Side-chain replacements in a minibinder against ribosomal protein uL10

The target was large ribosomal subunit protein uL10 from a Cloacimonadota bacterium.

Target sequence: MEQKAVNPRNIENVQKLKERLDEAKAIVLVDYKGISVKEDTDLRSKFRDNKVDYFVAKNTLLKLAVKDLSIEGLDEYLVGPTAIAVSKEDEVTPPKLISDFMKSLPDEKDFFKFKVGIIDDQLMDVQELERIVNLPSKQELLAQVVRSFNSPISGLVYTLNSILQKLVLVLNEIKNKQQS

Starting minibinder sequence: MLRDLIINRINLRLILDAVAEFIKNLKKKLKESKDDDAEEIEEKIEAAEELYQFAEQMEEAYTKAIKALQ

Backbone model:
Amino acid sequence: MEQKAVNPRNIENVQKLKERLDEAKAIVLVDYKGISVKEDTDLRSKFRDNKVDYFVAKNTLLKLAVKDLSIEGLDEYLVGPTAIAVSKEDEVTPPKLISDFMKSLPDEKDFFKFKVGIIDDQLMDVQELERIVNLPSKQELLAQVVRSFNSPISGLVYTLNSILQKLVLVLNEIKNKQQS
Amino acid sequence: MLRDLIINRINLRLILDAVAEFIKNLKKKLKESKDDDAEEIEEKIEAAEELYQFAEQMEEAYTKAIKALQ
């Protein structure tokens, strides 16, 4: 089994990267090639305004920094240029800002895109990240709450029932696995 | 299954925040209200607080289920 020696300078860089990722609520990896300096500056400004740490990292350093997380399937995403958005405050802001930025790009720049997310130590693929991006905003939800208290029919009731049904389904699946 | 629970709990936490904001706005409105309006506002606050407690119990159940699968 071939093992690469860790450069002593890389040990310090890996430790700094681990500290940046420590206790993150969301880590989102993106393929960032082909954006202009102005586009990159605008994106970094939006991340700064929202307390999201956004930076480029070498894939070899990333592999070492996330080794303790023991996340299966992560290595396949660590190919090609990788940028990272990290929030220690919430799970929604990093994928949302990236999605909004992708939509602001011209159609011919389809190479800036999601690679994968890490939330609660679980890999989140592009479809799962898009589900998070598409969650209703606080303003949309507040409007639904207001309508619920001014009308007999509301989307909030449907949303809560759907969330409850999904929990019941999972509890049934856990029950079935424990009985087998 | 675990990832679905995590995403759904995020949604539920957003709902909790929205209901809390609604209650806060109603309590502010109650301080500014007079007689007849105050009773209606108080009834809405009580109903919204019950909704909040229900959604909070759902969030706790989600958290327990997530921990059980980790």

All structures and binding changes described here were predicted by a computational model, and none was measured.

The first candidate carried A47M in helix 2 of the binder, where Ala47 lay against target Phe149. The substitution was predicted to be neutral with respect to affinity. Methionine met the same ring and found no other partner, so its extra length apparently added little. The starting design remained the current lead.

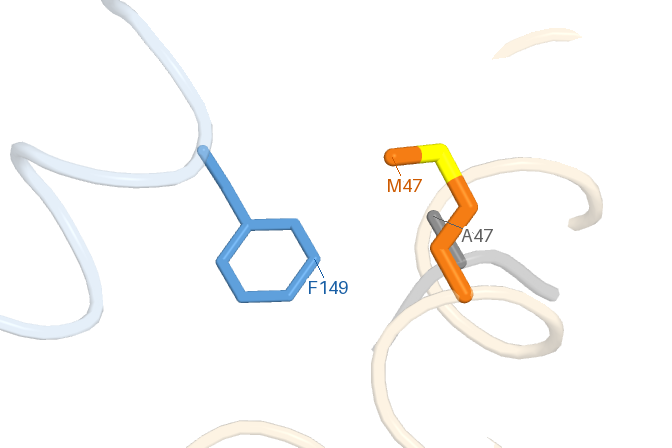
A47M beside target Phe149, with the old side chain in gray, the new one in orange and the target residue in blue. These views use one predicted model apiece and draw its polar contacts as dashes; a bond that most other predictions lack is treated as absent in the text.

A18F replaced a helix 1 alanine that rested on target Leu141. Once it was made, the modelled interaction was severely undermined. The binder could not be placed reliably on the target, leaving no new contacts to examine. A phenyl ring probably did not fit the space that a methyl group had occupied.

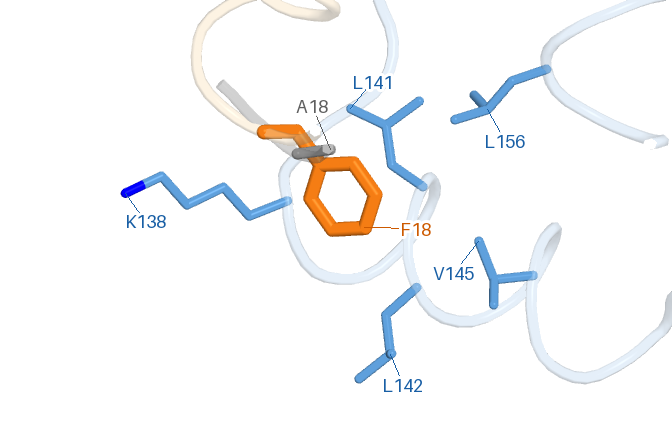
A18F with target Lys138, Leu141, Leu142, Val145 and Leu156.

I10K altered binder Ile10, which touched target Glu91, Ile132 and Leu135 from helix 1. Engineered into the current lead, it greatly loosened predicted binding. No dependable arrangement of the complex emerged. Although lysine could in principle pair with Glu91, burying a charge against the two aliphatic residues likely cost more than such a pairing could return.

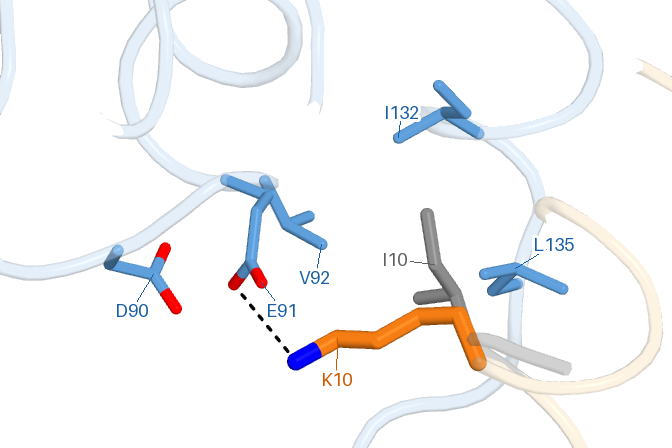
I10K with target Asp90, Glu91, Val92, Ile132 and Leu135.

L69I lay at the end of helix 2, where the leucine contacted target Ile174. In the computational screen, it was predicted to leave binding essentially unchanged and was not kept. Isoleucine held the same contact, suggesting that either isomer served, while binder Asn11 lost touch with target Ile163.

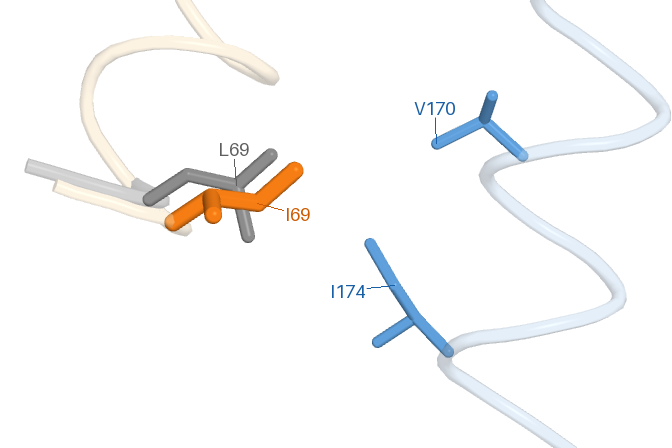
L69I with target Val170 and Ile174.

M1I changed the binder's N-terminal loop residue, which leaned on target Val170 and Glu173. Predicted affinity for this variant stayed about the same, and the current lead stood. Isoleucine retained only the Val170 contact, while binder Ile15 picked up target Leu156. These small shifts may have offset each other.

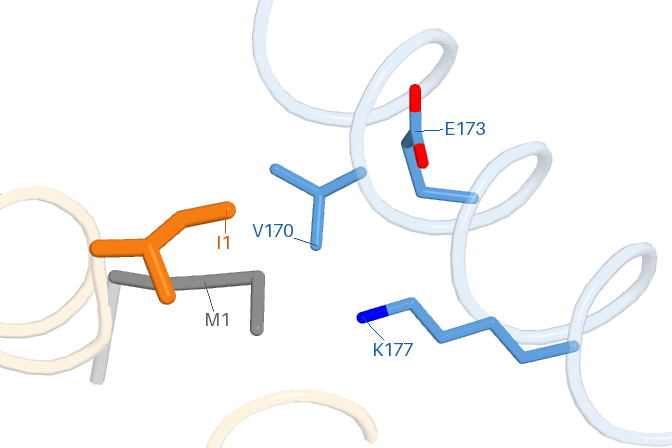
M1I with target Val170, Glu173 and Lys177.

I7E replaced a helix 1 isoleucine nestled among target Met124, Glu128, Arg131 and Ile132. The substitution sharply reduced predicted affinity. The model gave no trustworthy binding geometry. Glutamate presumably stripped hydrophobic cover from Met124 and Ile132 and brought a negative charge near Glu128, penalties that the neighbouring arginine did not appear to relieve.

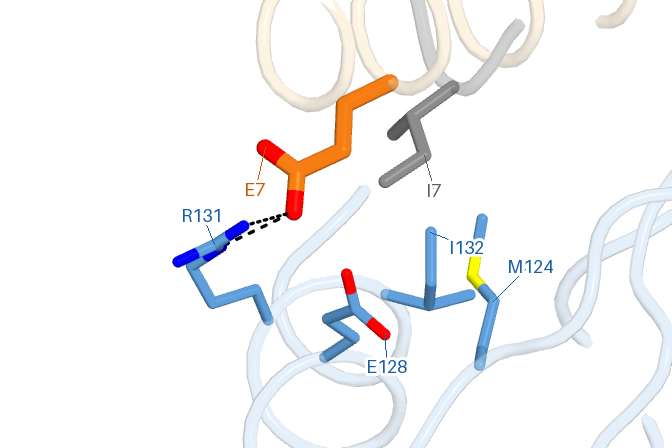
I7E with target Met124, Glu128, Arg131 and Ile132.

A48G removed a helix 2 methyl group that sat against target Phe149. With this replacement, the computed interaction was preserved much as in the current lead, and alanine was retained. Glycine only grazed the ring, which implied that the methyl contact contributed little.

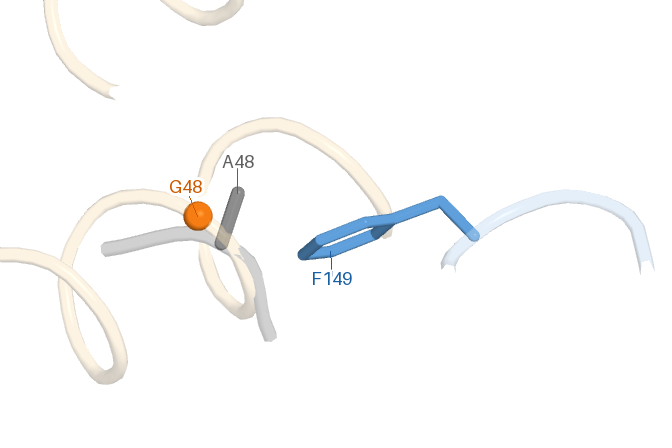
A48G beside target Phe149.

D4N exchanged a helix 1 aspartate, salt-bridged to target Arg131, for its uncharged amide. Introduced into the current lead, the mutation preserved predicted binding and was not carried forward. Asparagine hydrogen-bonded to the same arginine, so a neutral polar partner seemed sufficient there.

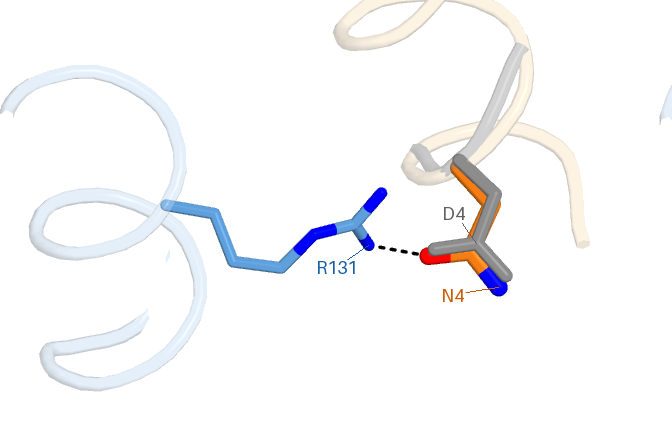
D4N beside target Arg131.

I7W returned to binder Ile7 and its contacts with target Met124, Glu128, Arg131 and Ile132. The screen predicted no appreciable change in binding, and isoleucine stayed. Tryptophan lay against Arg131, Ile132 and Leu135 of the target and hydrogen-bonded to the Arg131 backbone, but left Met124 and Glu128. Binder Asn11 also parted from target Ile163. Taken with I7E, this suggested that hydrophobic character mattered more here than size.

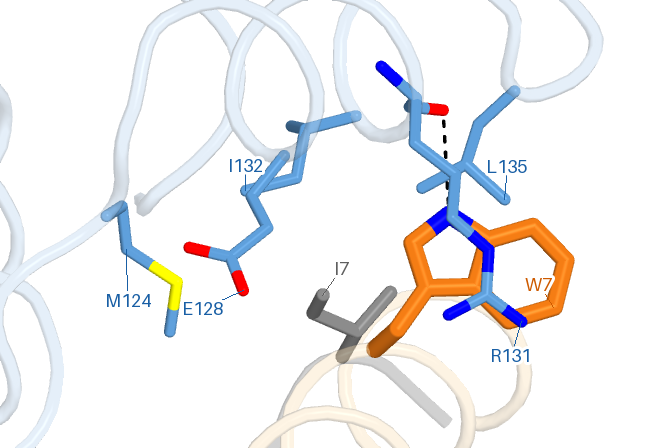
I7W with target Met124, Glu128, Arg131, Ile132 and Leu135.

R3P fell near the start of helix 1. On the target, the arginine had hydrogen-bonded to the Leu123 backbone, touched Met124 and Glu128, and formed a salt bridge with the latter. Predicted affinity went up, and this candidate became the current lead. Proline gave up both polar bonds and settled against target Gln122, Met124 and Glu128, while binder Asn11 lost target Ile163. Proline is well tolerated in a helix's first turn, and its rigid ring may have offered contact without the cost of immobilizing a long side chain.

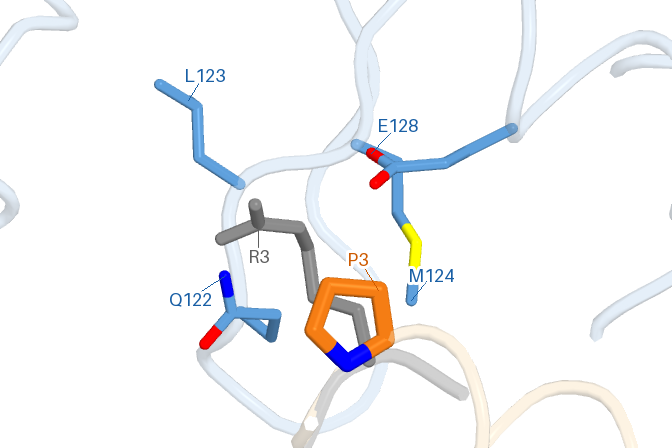
R3P with target Gln122, Leu123, Met124 and Glu128.

I10E, made with R3P in place, replaced the binder isoleucine that contacted target Glu91, Ile132 and Leu135. Once it was made, the predicted interaction was undermined, and the candidate was dropped. Glutamate touched target Glu91 and Val92, bringing like charges together, and lost Ile132 and Leu135. Because lysine had also fared badly, loss of hydrophobic packing was a likelier common cause than repulsion alone.

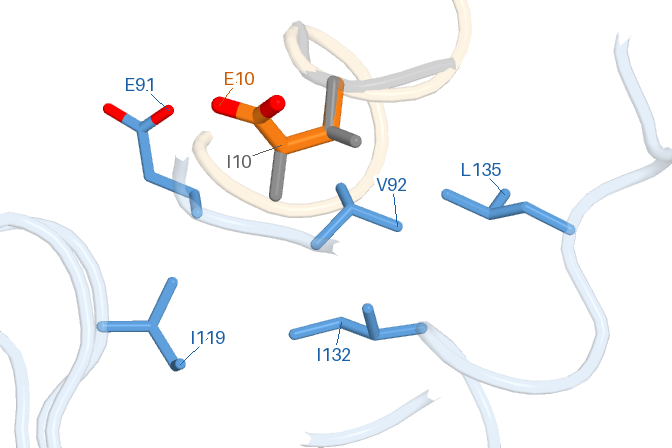
I10E with target Glu91, Val92, Ile119, Ile132 and Leu135.

N11Y changed a helix 1 asparagine that, in the current lead, touched only target Leu135. Engineered into that design, the mutation tightened predicted binding and was carried forward with R3P. Tyrosine kept Leu135 and reached target Pro136, Thr159 and Ile163. Its ring spanned a largely nonpolar surface between a target loop and helix, which probably suited it better than a short amide.

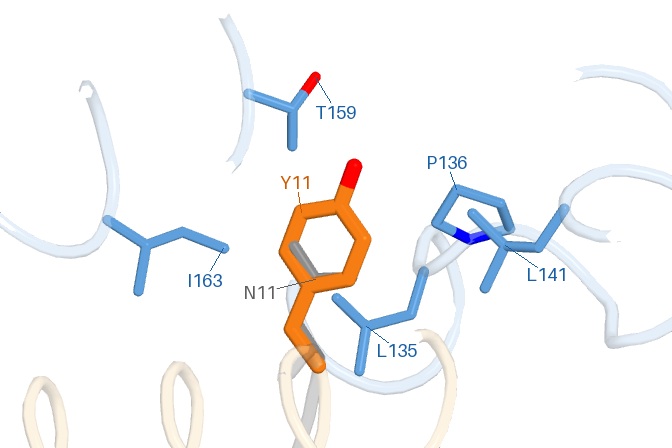
N11Y with target Leu135, Pro136, Leu141, Thr159 and Ile163.

D36E lengthened a helix 2 aspartate that had no persistent contact with the target. In the screen, it was predicted to leave binding about the same and was set aside. Glutamate found no stable partner either, as might be expected of a conservative replacement away from the interface.

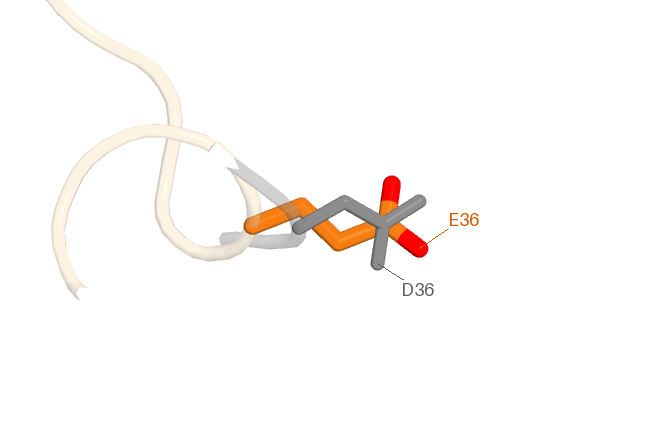
D36E, with no target residue near enough to be drawn.

A55V enlarged a helix 2 alanine that just brushed target Leu160. Predicted affinity rose, making R3P/N11Y/A55V the current lead. Valine made fuller contact with Leu160, and other contacts shifted. Binder Asp4 gained packing and a salt bridge with target Lys166, and binder Asn8 met target Ile163. Binder Ile15 and Leu51 both lost target Leu160, and Leu51 also lost target Leu156. Valine plausibly filled a gap, although the wider rearrangement may have contributed.

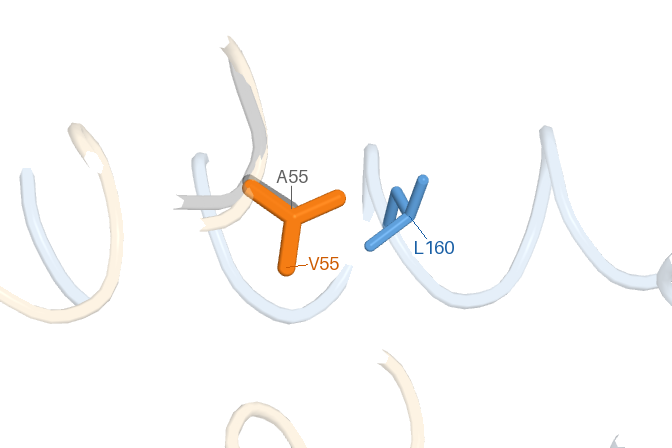
A55V beside target Leu160.

K44L replaced a helix 2 lysine that by then made only glancing contact with target Phe149 and Asn150. The substitution was roughly neutral for computed affinity and was not adopted. Leucine did rest on Phe149, and the contacts did not explain why this brought no gain.

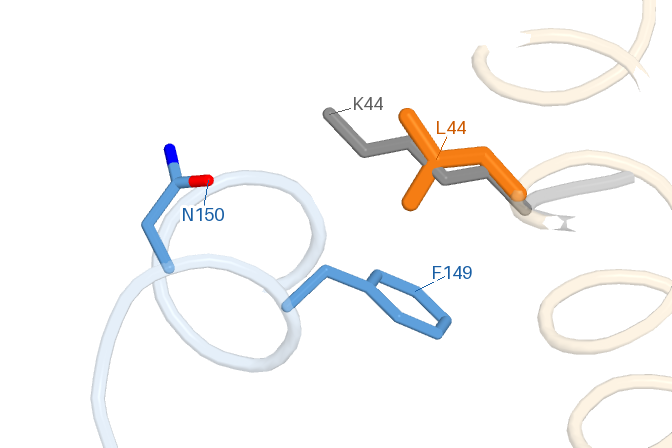
K44L with target Phe149 and Asn150.

A48L put a larger side chain where binder Ala48 met target Phe149. Once it was made, the modelled interaction was greatly weakened. Leucine still touched Phe149, but binder Phe22 and Leu51 no longer did. Since glycine had been tolerated, the likely problem was bulk that wedged the ring away from its other partners.

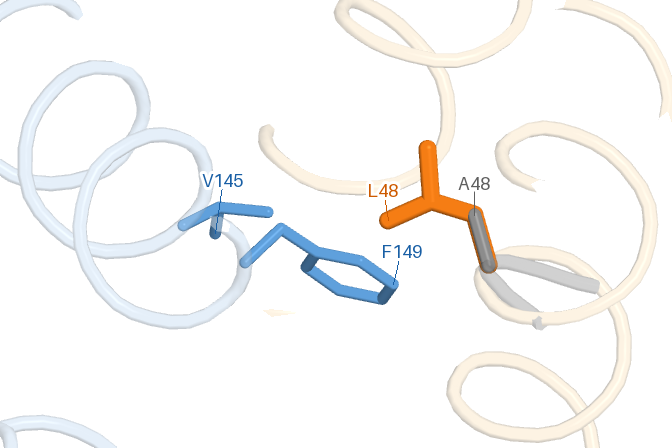
A48L with target Val145 and Phe149.

The best design overall was R3P/N11Y/A55V, which had a confidently modelled interface and was predicted to bind far better than the starting minibinder.

Final sequence: MLPDLIINRIYLRLILDAVAEFIKNLKKKLKESKDDDAEEIEEKIEAAEELYQFVEQMEEAYTKAIKALQ

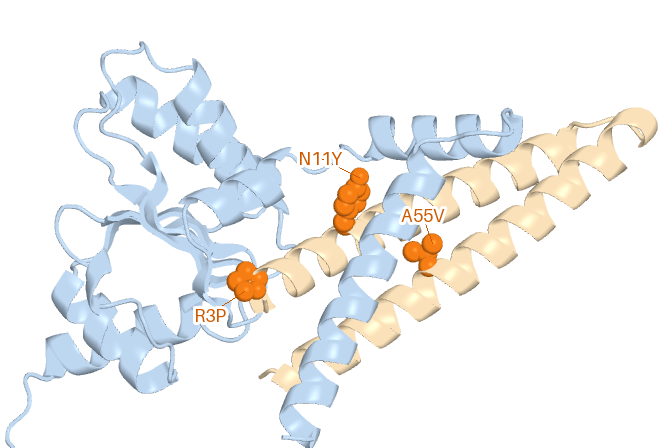
The final complex, with the target in pale blue, the binder in pale orange and the side chains changed by R3P/N11Y/A55V as orange spheres.

The predictions favored a binder that covered the target's hydrophobic surfaces with side chains sized to the available room. In helix 1, position 7 called for a hydrophobic residue, either isoleucine or tryptophan, near target Ile132, and position 10 did best with isoleucine against target Ile132 and Leu135. Proline was preferred to arginine at position 3, beside target Met124, and tyrosine to asparagine at position 11, where it bridged target Leu135 and Ile163. In helix 2, valine at position 55 suited target Leu160. Binder Phe22 and Leu51 on target Phe149, and binder Met58 and Tyr62 around target Ile163, extended this nonpolar interface, though none was varied.

The replacements to avoid, according to the predictions, were glutamate at binder position 7, a charge of either sign at position 10, and bulky residues at positions 18 and 48, where small side chains appeared to let the helices lie close to the target. Those tried at positions 1, 4, 36, 44, 47 and 69 made little difference to expected binding.